# Fitting a nanobody to a peptidoglycan binding-like domain

The surface this nanobody covers is a patch of short helices and loops, mixing aromatic, acidic and polar side chains. It belongs to a peptidoglycan binding-like domain-containing protein from a Candidatus Nealsonbacteria bacterium. All structures and binding effects here are computed, not measured.

Target sequence: MTIEELKVKIAEISAFIAQLKAQIAQLLEKEVTEEIPANYRFTINLEYGQTNDDVRYLQIFLKAQGQEIYPEGIVSGWFGPLTKKAVIHFQEKYAQDILVPWELTAGTGFVGQTTRDKINEILGN

Starting nanobody: QVQLQESGGGLVQAGGSLRLSCAASGSITSSNAMGWYRQAPGKEREFVAAIFGRSSTNYADSVKGRFTISRDNAKNTVYLQMNSLKPEDTAVYYCAVSTDGDSRFDYWGQGTQVTVSS

Backbone model:
Amino acid sequence: MTIEELKVKIAEISAFIAQLKAQIAQLLEKEVTEEIPANYRFTINLEYGQTNDDVRYLQIFLKAQGQEIYPEGIVSGWFGPLTKKAVIHFQEKYAQDILVPWELTAGTGFVGQTTRDKINEILGN
Amino acid sequence: QVQLQESGGGLVQAGGSLRLSCAASGSITSSNAMGWYRQAPGKEREFVAAIFGRSSTNYADSVKGRFTISRDNAKNTVYLQMNSLKPEDTAVYYCAVSTDGDSRFDYWGQGTQVTVSS
């Protein structure tokens, strides 16, 4: 491959990178809003391994609780290790309402009735 | 109404193993939380392990890596495999089930004694 052929290939790759960057920017602009619907209530149990919109709304809520609760703040719709850790932080912050009824002292990472009740209370729903 | 029957307790030497079983009868589903608590003389009842929902397992720090909780949904039975037992594990072990919308454990067994000798 000649020097000139390499220069042409570098230019082509550079143009393709620019196109991909523009497409990423377009997709980020059109990404689903990080907003919980106005009358939404958490009514089902959520746990590690789930992928759905209820998990996405949970992540939005946890992100809004601040850096001590969900520092990564990822809103993916997948209940993964970081979401579980954030749920544990939230449960321990509100242990009196969430954990004490279960006779627990550490967060579980399981979004059950007592966790949902606290979230819905904070949302005002 | 739910009835809980624990079994598998007994006397074991330190370093040994025991497997506790708890069969639940009555109106219970595979999604109801099931777990184990224990109470040593003169102490408050403390959490040991539980299964919440389909597969969320939780353990007290003092038993992590030594105890394993599992359930057989077809038999509505929860198990606690206790390995590397220590004298500090000596307690009455209680099975518990939550049937009240997963808000708390509302049915408890009578308990089974586990005694770990040094």

Numbering runs sequentially along each chain, without an antibody scheme. The binder's CDR2 loop lies against target E47, T108 and F110, while CDR1 and CDR3 meet target W102. Framework residues reach target W102, E103 and L104.

Every mutation is in the binder, and each variant is built on, and compared with, the best design so far.

## F to M at position 52, R to S at position 54

Problem: In CDR2, F52 rests against target W102, T108 and F110, and R54's backbone hydrogen-bonds to target E47. Do these mutations make the binder stick better?

Solution: No, predicted binding gets worse. S54 adds a hydrogen bond to E47, but M52 loses T108. A flexible methionine may fit this aromatic surface less well than a flat ring.

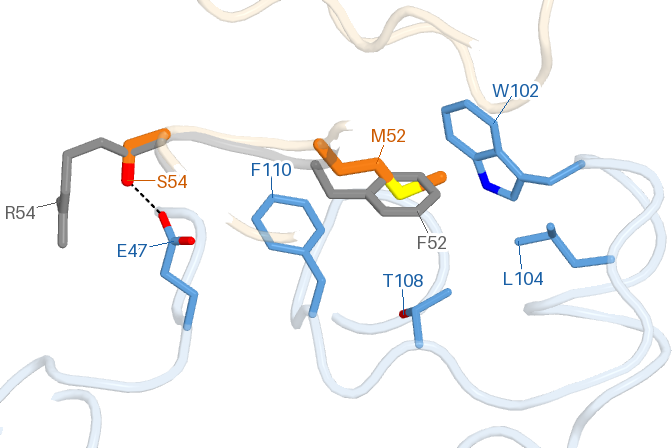
Positions 52 (F to M) and 54 (R to S) near target E47, W102 and F110, with old side chains gray, new ones orange and target residues blue. Each close-up shows one of several predicted models, with close polar atoms joined by dashes; the text goes by what most predictions agree on, which may be fewer bonds.

## A to Y at position 33, S to K at position 98

Problem: A33 in CDR1 and S98 in CDR3 both sit against target W102. Does enlarging them impair binding?

Solution: Yes, severely in the prediction, which finds no reliable pose. Either large side chain could crowd the space the tryptophan occupies.

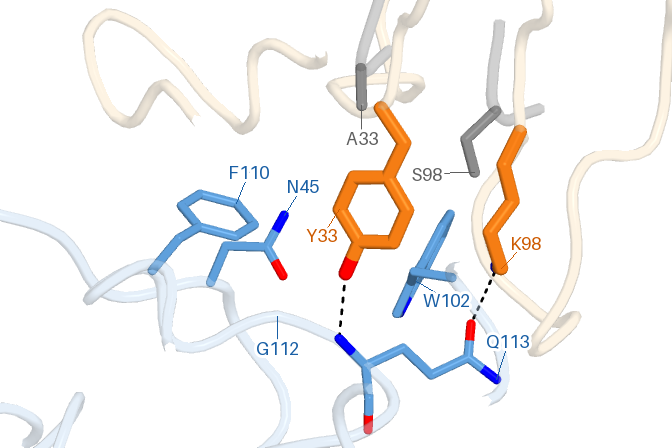
Positions 33 (A to Y) and 98 (S to K) near target W102.

## D to S at position 102, S to T at position 103

Problem: In CDR3, D102 hydrogen-bonds to target N45 and contacts target W102, which S103 holds through a backbone hydrogen bond. Any benefit from this pair?

Solution: Yes, a predicted benefit, and both mutations carry forward. S102 gives up the N45 bond and only grazes the target. T103 keeps its backbone bond and adds packing against target Q113 and T114, so its extra methyl group plausibly helps.

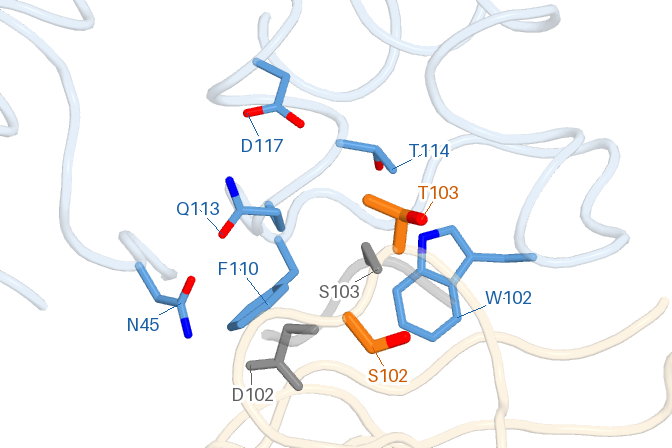
Positions 102 (D to S) and 103 (S to T) near target W102, Q113 and T114.

## T to S at position 99, G to P at position 101

Problem: In CDR3, T99 makes no lasting target contact and G101 just brushes target Q113. Do these mutations do anything to binding?

Solution: Not really: the prediction is neutral, and they are left out. The new residues are just as peripheral as the old.

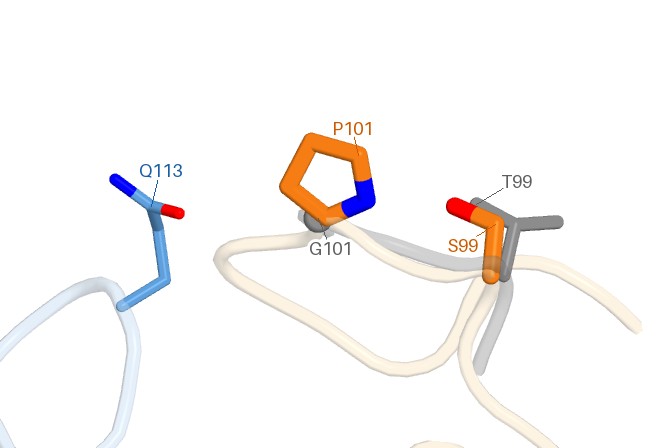
Positions 99 (T to S) and 101 (G to P) with target Q113.

## F to I at position 52, F to W at position 105

Problem: In this design F52 contacts target W102, L104, T108 and F110, while CDR3's F105 leans on W102. Does this pair tighten binding?

Solution: No, predicted binding is far worse, with no dependable pose. Isoleucine may cover too little of the ring's footprint, or the larger W105 may crowd target W102.

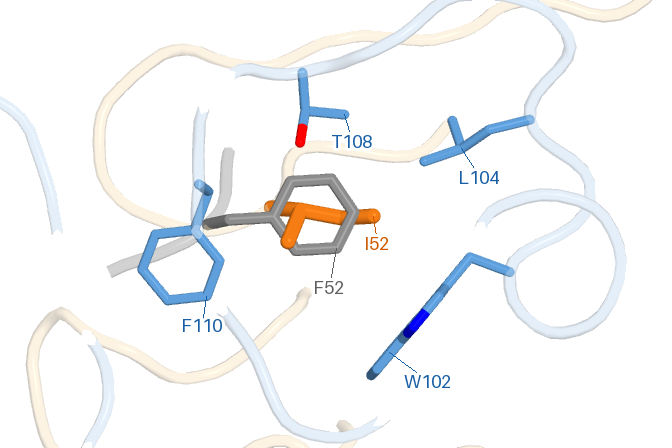
F to I at position 52, among target W102, L104, T108 and F110.

## S to L at position 56, T to Q at position 103

Problem: CDR2's S56 hydrogen-bonds to target E47 and contacts F110. T103 meets target W102, Q113 and T114. Do these replacements hurt binding?

Solution: Yes, the predicted loss is large, and the binder cannot be placed confidently. Leucine has no hydroxyl to offer E47, and glutamine may be too long for the threonine's niche.

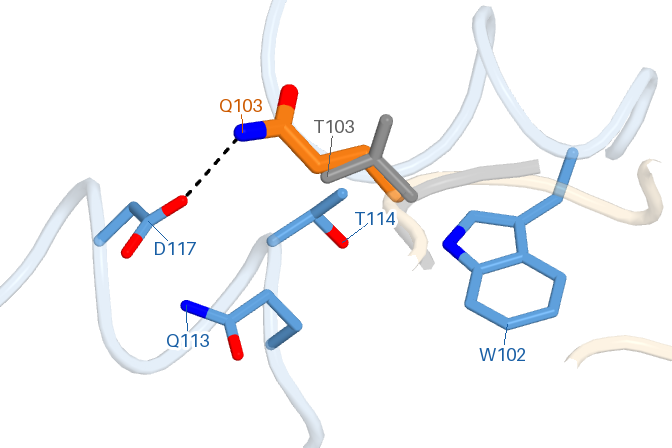
T to Q at position 103, near target W102, Q113 and T114.

## S to T at position 56, D to A at position 106

Problem: S56 engages target E47 and F110, whereas CDR3's D106 has no consistent contact. Is anything gained here?

Solution: Yes, predicted binding improves, and both mutations stay. T56 keeps serine's contacts and adds a backbone hydrogen bond to E47, while binder N58 regains its starting bond to target T108's backbone. Threonine may steady CDR2 while preserving the hydroxyl. A106 stays off the interface, though removing a negative charge could also matter.

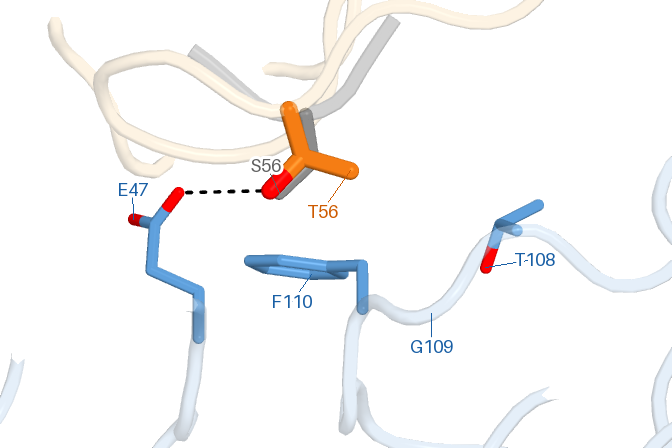
S to T at position 56, beside target E47, T108 and F110.

## S to T at position 98, T to F at position 103

Problem: S98 lies against target W102, and T103 touches target W102, Q113 and T114. Does adding bulk to both affect binding?

Solution: Yes, it sharply weakens predicted binding, leaving no credible pose. Phenylalanine may overfill position 103, though even one extra methyl at 98 could be too much.

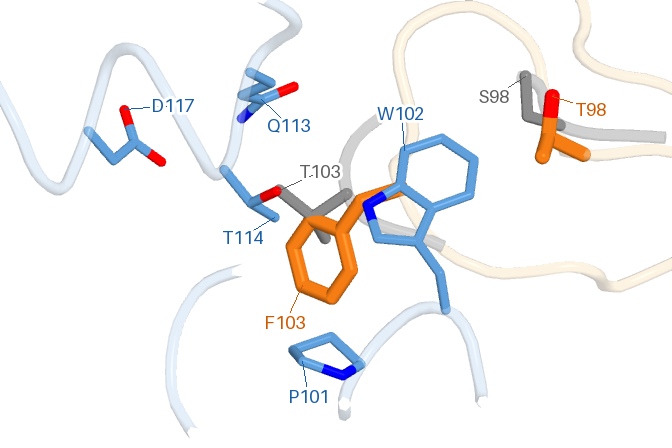
Positions 98 (S to T) and 103 (T to F) near target W102, Q113 and T114.

## G to S at position 53, R to S at position 104

Problem: CDR2's G53 skims target E47 and F110, and CDR3's R104 skims target P101 and W102. Do two serines grip better?

Solution: No, the modelled binding is much worse. S53 hydrogen-bonds to E47 and contacts F110, and S104 settles on P101. However, binder R54 and S55 lose their backbone bonds to E47, suggesting that a side chain at 53 disturbs the loop.

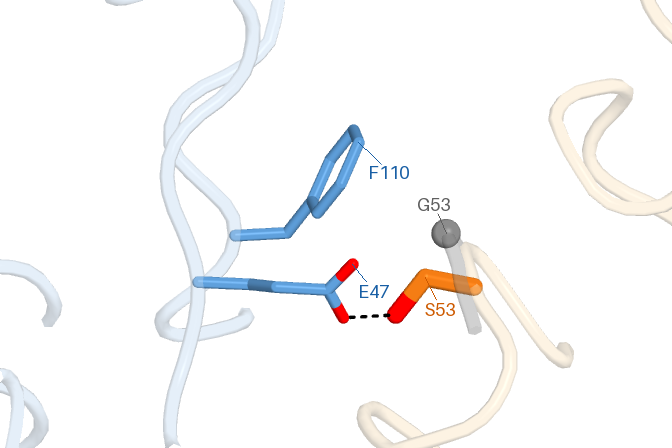
G to S at position 53, beside target E47 and F110.

## G to Y at position 53, S to G at position 102

Problem: G53 lightly touches target E47 and F110, as S102 does target W102 and Q113. Is binding impaired by this pair?

Solution: Yes, it is predicted to weaken. Y53 lies against target N45, E47 and F110, and G102 remains marginal. The added contacts do not explain the loss; perhaps CDR2 needs glycine's backbone freedom.

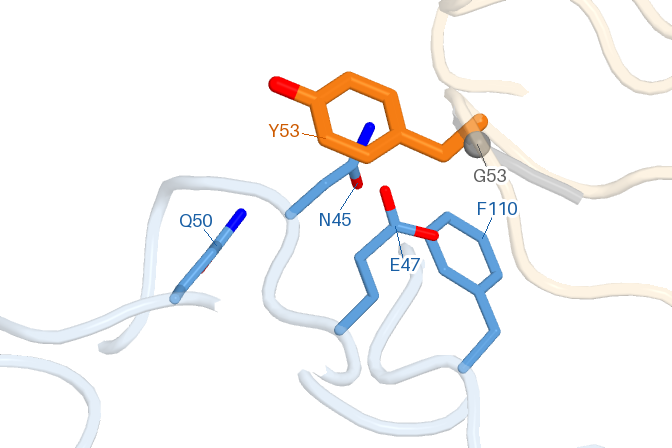
G to Y at position 53, near target N45, E47 and F110.

## T to S at position 56, T to S at position 103

Problem: T56 holds target E47 and F110, and T103 holds target W102, Q113 and T114. Any benefit from restoring both serines?

Solution: None: it is a major predicted liability. S56 retains only F110, and S103 loses its hydrogen bond and firm packing. Binder S55 loses its backbone bond to E47, and N58 switches from the backbone of target T108 to that of target A106. The two methyl groups, singly or together, appear to keep the loops seated.

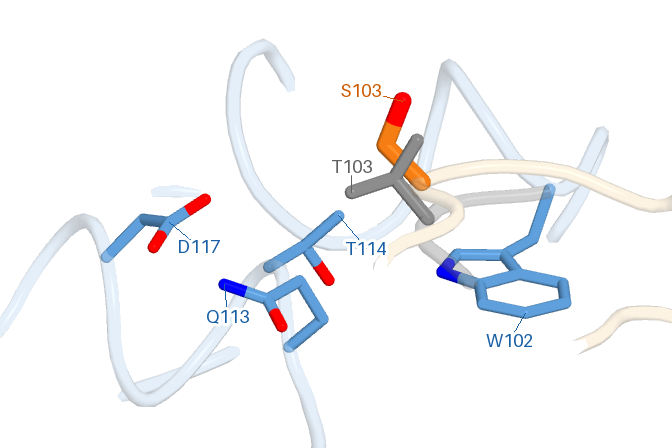
T to S at position 103, near target W102, Q113 and T114.

## T to S at position 99, G to P at position 101, revisited

Problem: T99 still lacks a stable contact and G101 still grazes target Q113, but the binder now carries T56 and A106. Does this pair make any difference?

Solution: Yes, it strengthens predicted binding, and both mutations are kept. Contacts at these positions are unchanged and offer no explanation. Proline may stiffen CDR3, though why that would help only now is unclear.

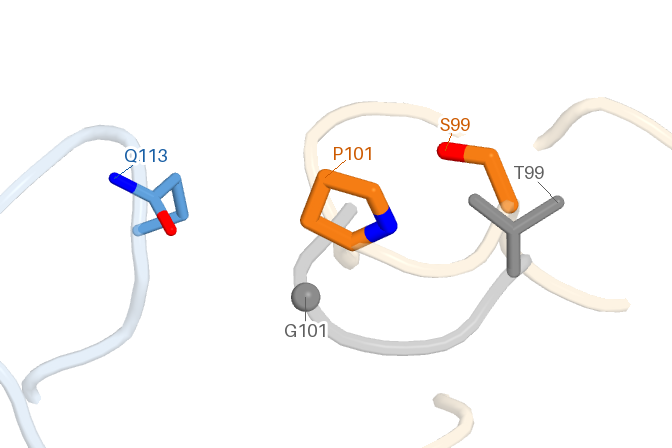
Positions 99 (T to S) and 101 (G to P) with target Q113.

## F to N at position 52, R to K at position 104

Problem: F52 spans target W102, T108 and F110, while R104 hardly touches target P101 and W102. Do these mutations improve the hold?

Solution: No, predicted binding falls steeply and the pose becomes uncertain. Lysine preserves the charge, so the likelier cause is a small polar asparagine replacing the hydrophobic ring.

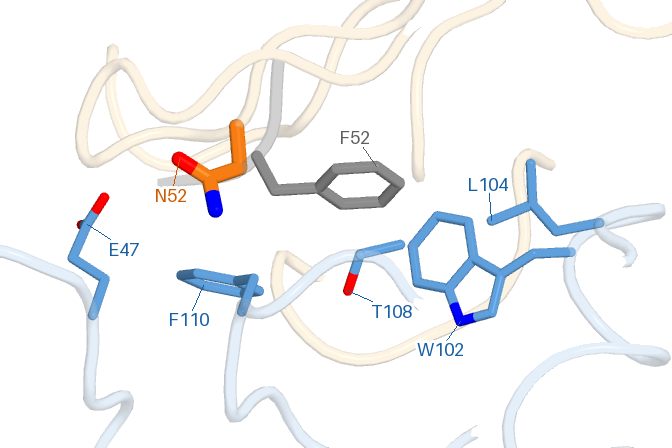
F to N at position 52, overlaid on the earlier design's pose near target W102, T108 and F110.

## F to M at position 52, R to A at position 104

Problem: F52 again starts against target W102, T108 and F110, with R104 at the edge of target P101 and W102. Does this combination damage binding?

Solution: Yes, computed binding is worse. M52 reaches all three of the ring's partners and A104 contacts P101, so lost contacts are not the explanation. Methionine may preserve the pose while fitting less snugly, or the arginine may contribute indirectly.

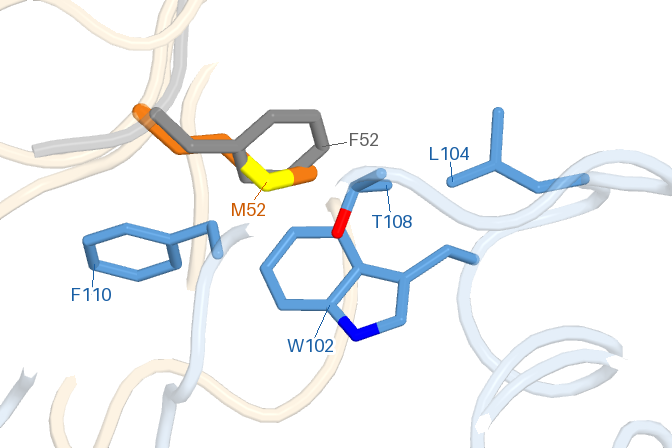
F to M at position 52, among target W102, T108 and F110.

## R to G at position 54, S to R at position 98

Problem: R54's backbone bonds to target E47, and S98 sits against target W102. Is there any advantage in this pair?

Solution: None: the predicted penalty is large, with no trustworthy pose. Arginine probably crowds W102, as other enlargements at 98 may have, but glycine could also loosen CDR2.

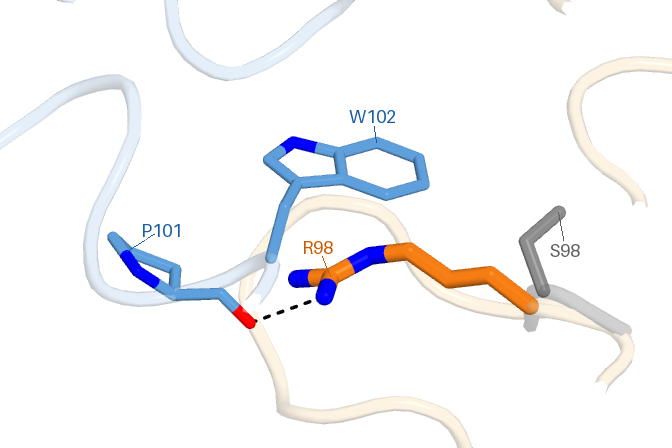
S to R at position 98, near target P101 and W102.

## N to T at position 58, T to I at position 103

Problem: CDR2's N58 rests on target T108 and hydrogen-bonds to its backbone. T103 meets target W102, Q113 and T114. Do these mutations shift binding at all?

Solution: Not really: predicted binding is about the same, so neither is adopted. T58 keeps the packing without the bond, and I103 reproduces threonine's contacts. Both threonine and isoleucine branch next to the backbone, suggesting that shape matters more than a hydroxyl at 103.

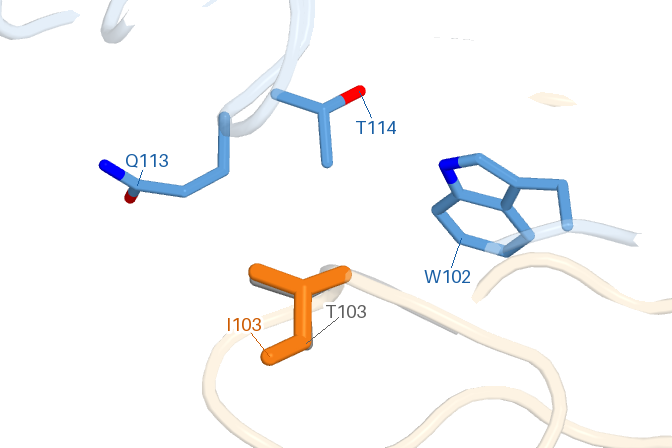
T to I at position 103, near target W102, Q113 and T114.

## F to V at position 52, T to S at position 56

Problem: F52 covers target W102, T108 and F110, and T56 bonds twice to target E47 while touching F110. Do smaller side chains bind better?

Solution: No, predicted binding is far worse, and no convincing pose emerges. Valine probably leaves a gap, and serine may loosen the hold on E47.

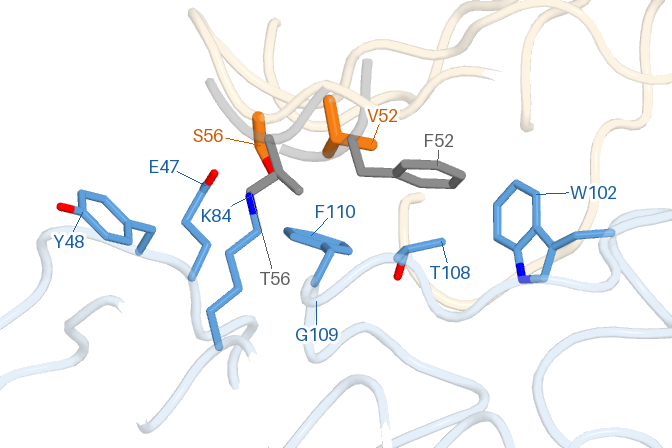
Positions 52 (F to V) and 56 (T to S), overlaid on the earlier design's pose near target E47, W102 and F110.

## The resulting design

The best design overall carries T56, S99, P101, S102, T103 and A106. It is predicted to bind far better than the starting nanobody, with a confidently modelled interface.

Final sequence: QVQLQESGGGLVQAGGSLRLSCAASGSITSSNAMGWYRQAPGKEREFVAAIFGRSTTNYADSVKGRFTISRDNAKNTVYLQMNSLKPEDTAVYYCAVSSDPSTRFAYWGQGTQVTVSS

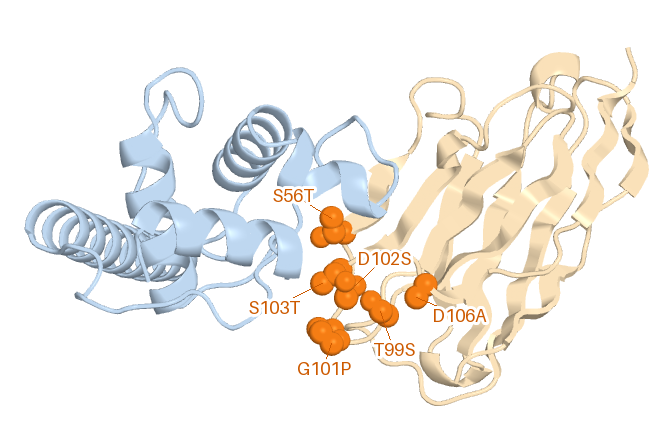
The final complex, with the target pale blue, the binder pale orange and side chains that differ from the start as orange spheres.

## What this target wants

Because mutations came in pairs, preferences at single positions are inferences. The predictions favor enclosing target W102 with small residues at binder positions 33 and 98 and phenylalanines at 52 and 105. F52 also bridges to target T108 and F110, and every variant replacing it fares worse. At 103 they favor a compact branched residue, threonine or apparently isoleucine, that bonds to W102 through its backbone and packs against target Q113 and T114.

Around target E47, the favored arrangement is binder G53, backbone hydrogen bonds from 54 through 56, and threonine at 56. Binder N58 meets target T108, though its hydrogen bond may be dispensable. The framework contacts persist, untested by mutation: Y37 meets target W102 and E103, R45 forms a salt bridge with E103, and F47 rests on target L104.

The predictions argue against bulk at 33 or 98, a side chain at 53, and long or aromatic residues at 103. Variants replacing R104 also do worse, always alongside another suspect mutation. Extra contacts alone are a poor guide here: the favored designs keep W102 enclosed and CDR2's backbone seated on E47.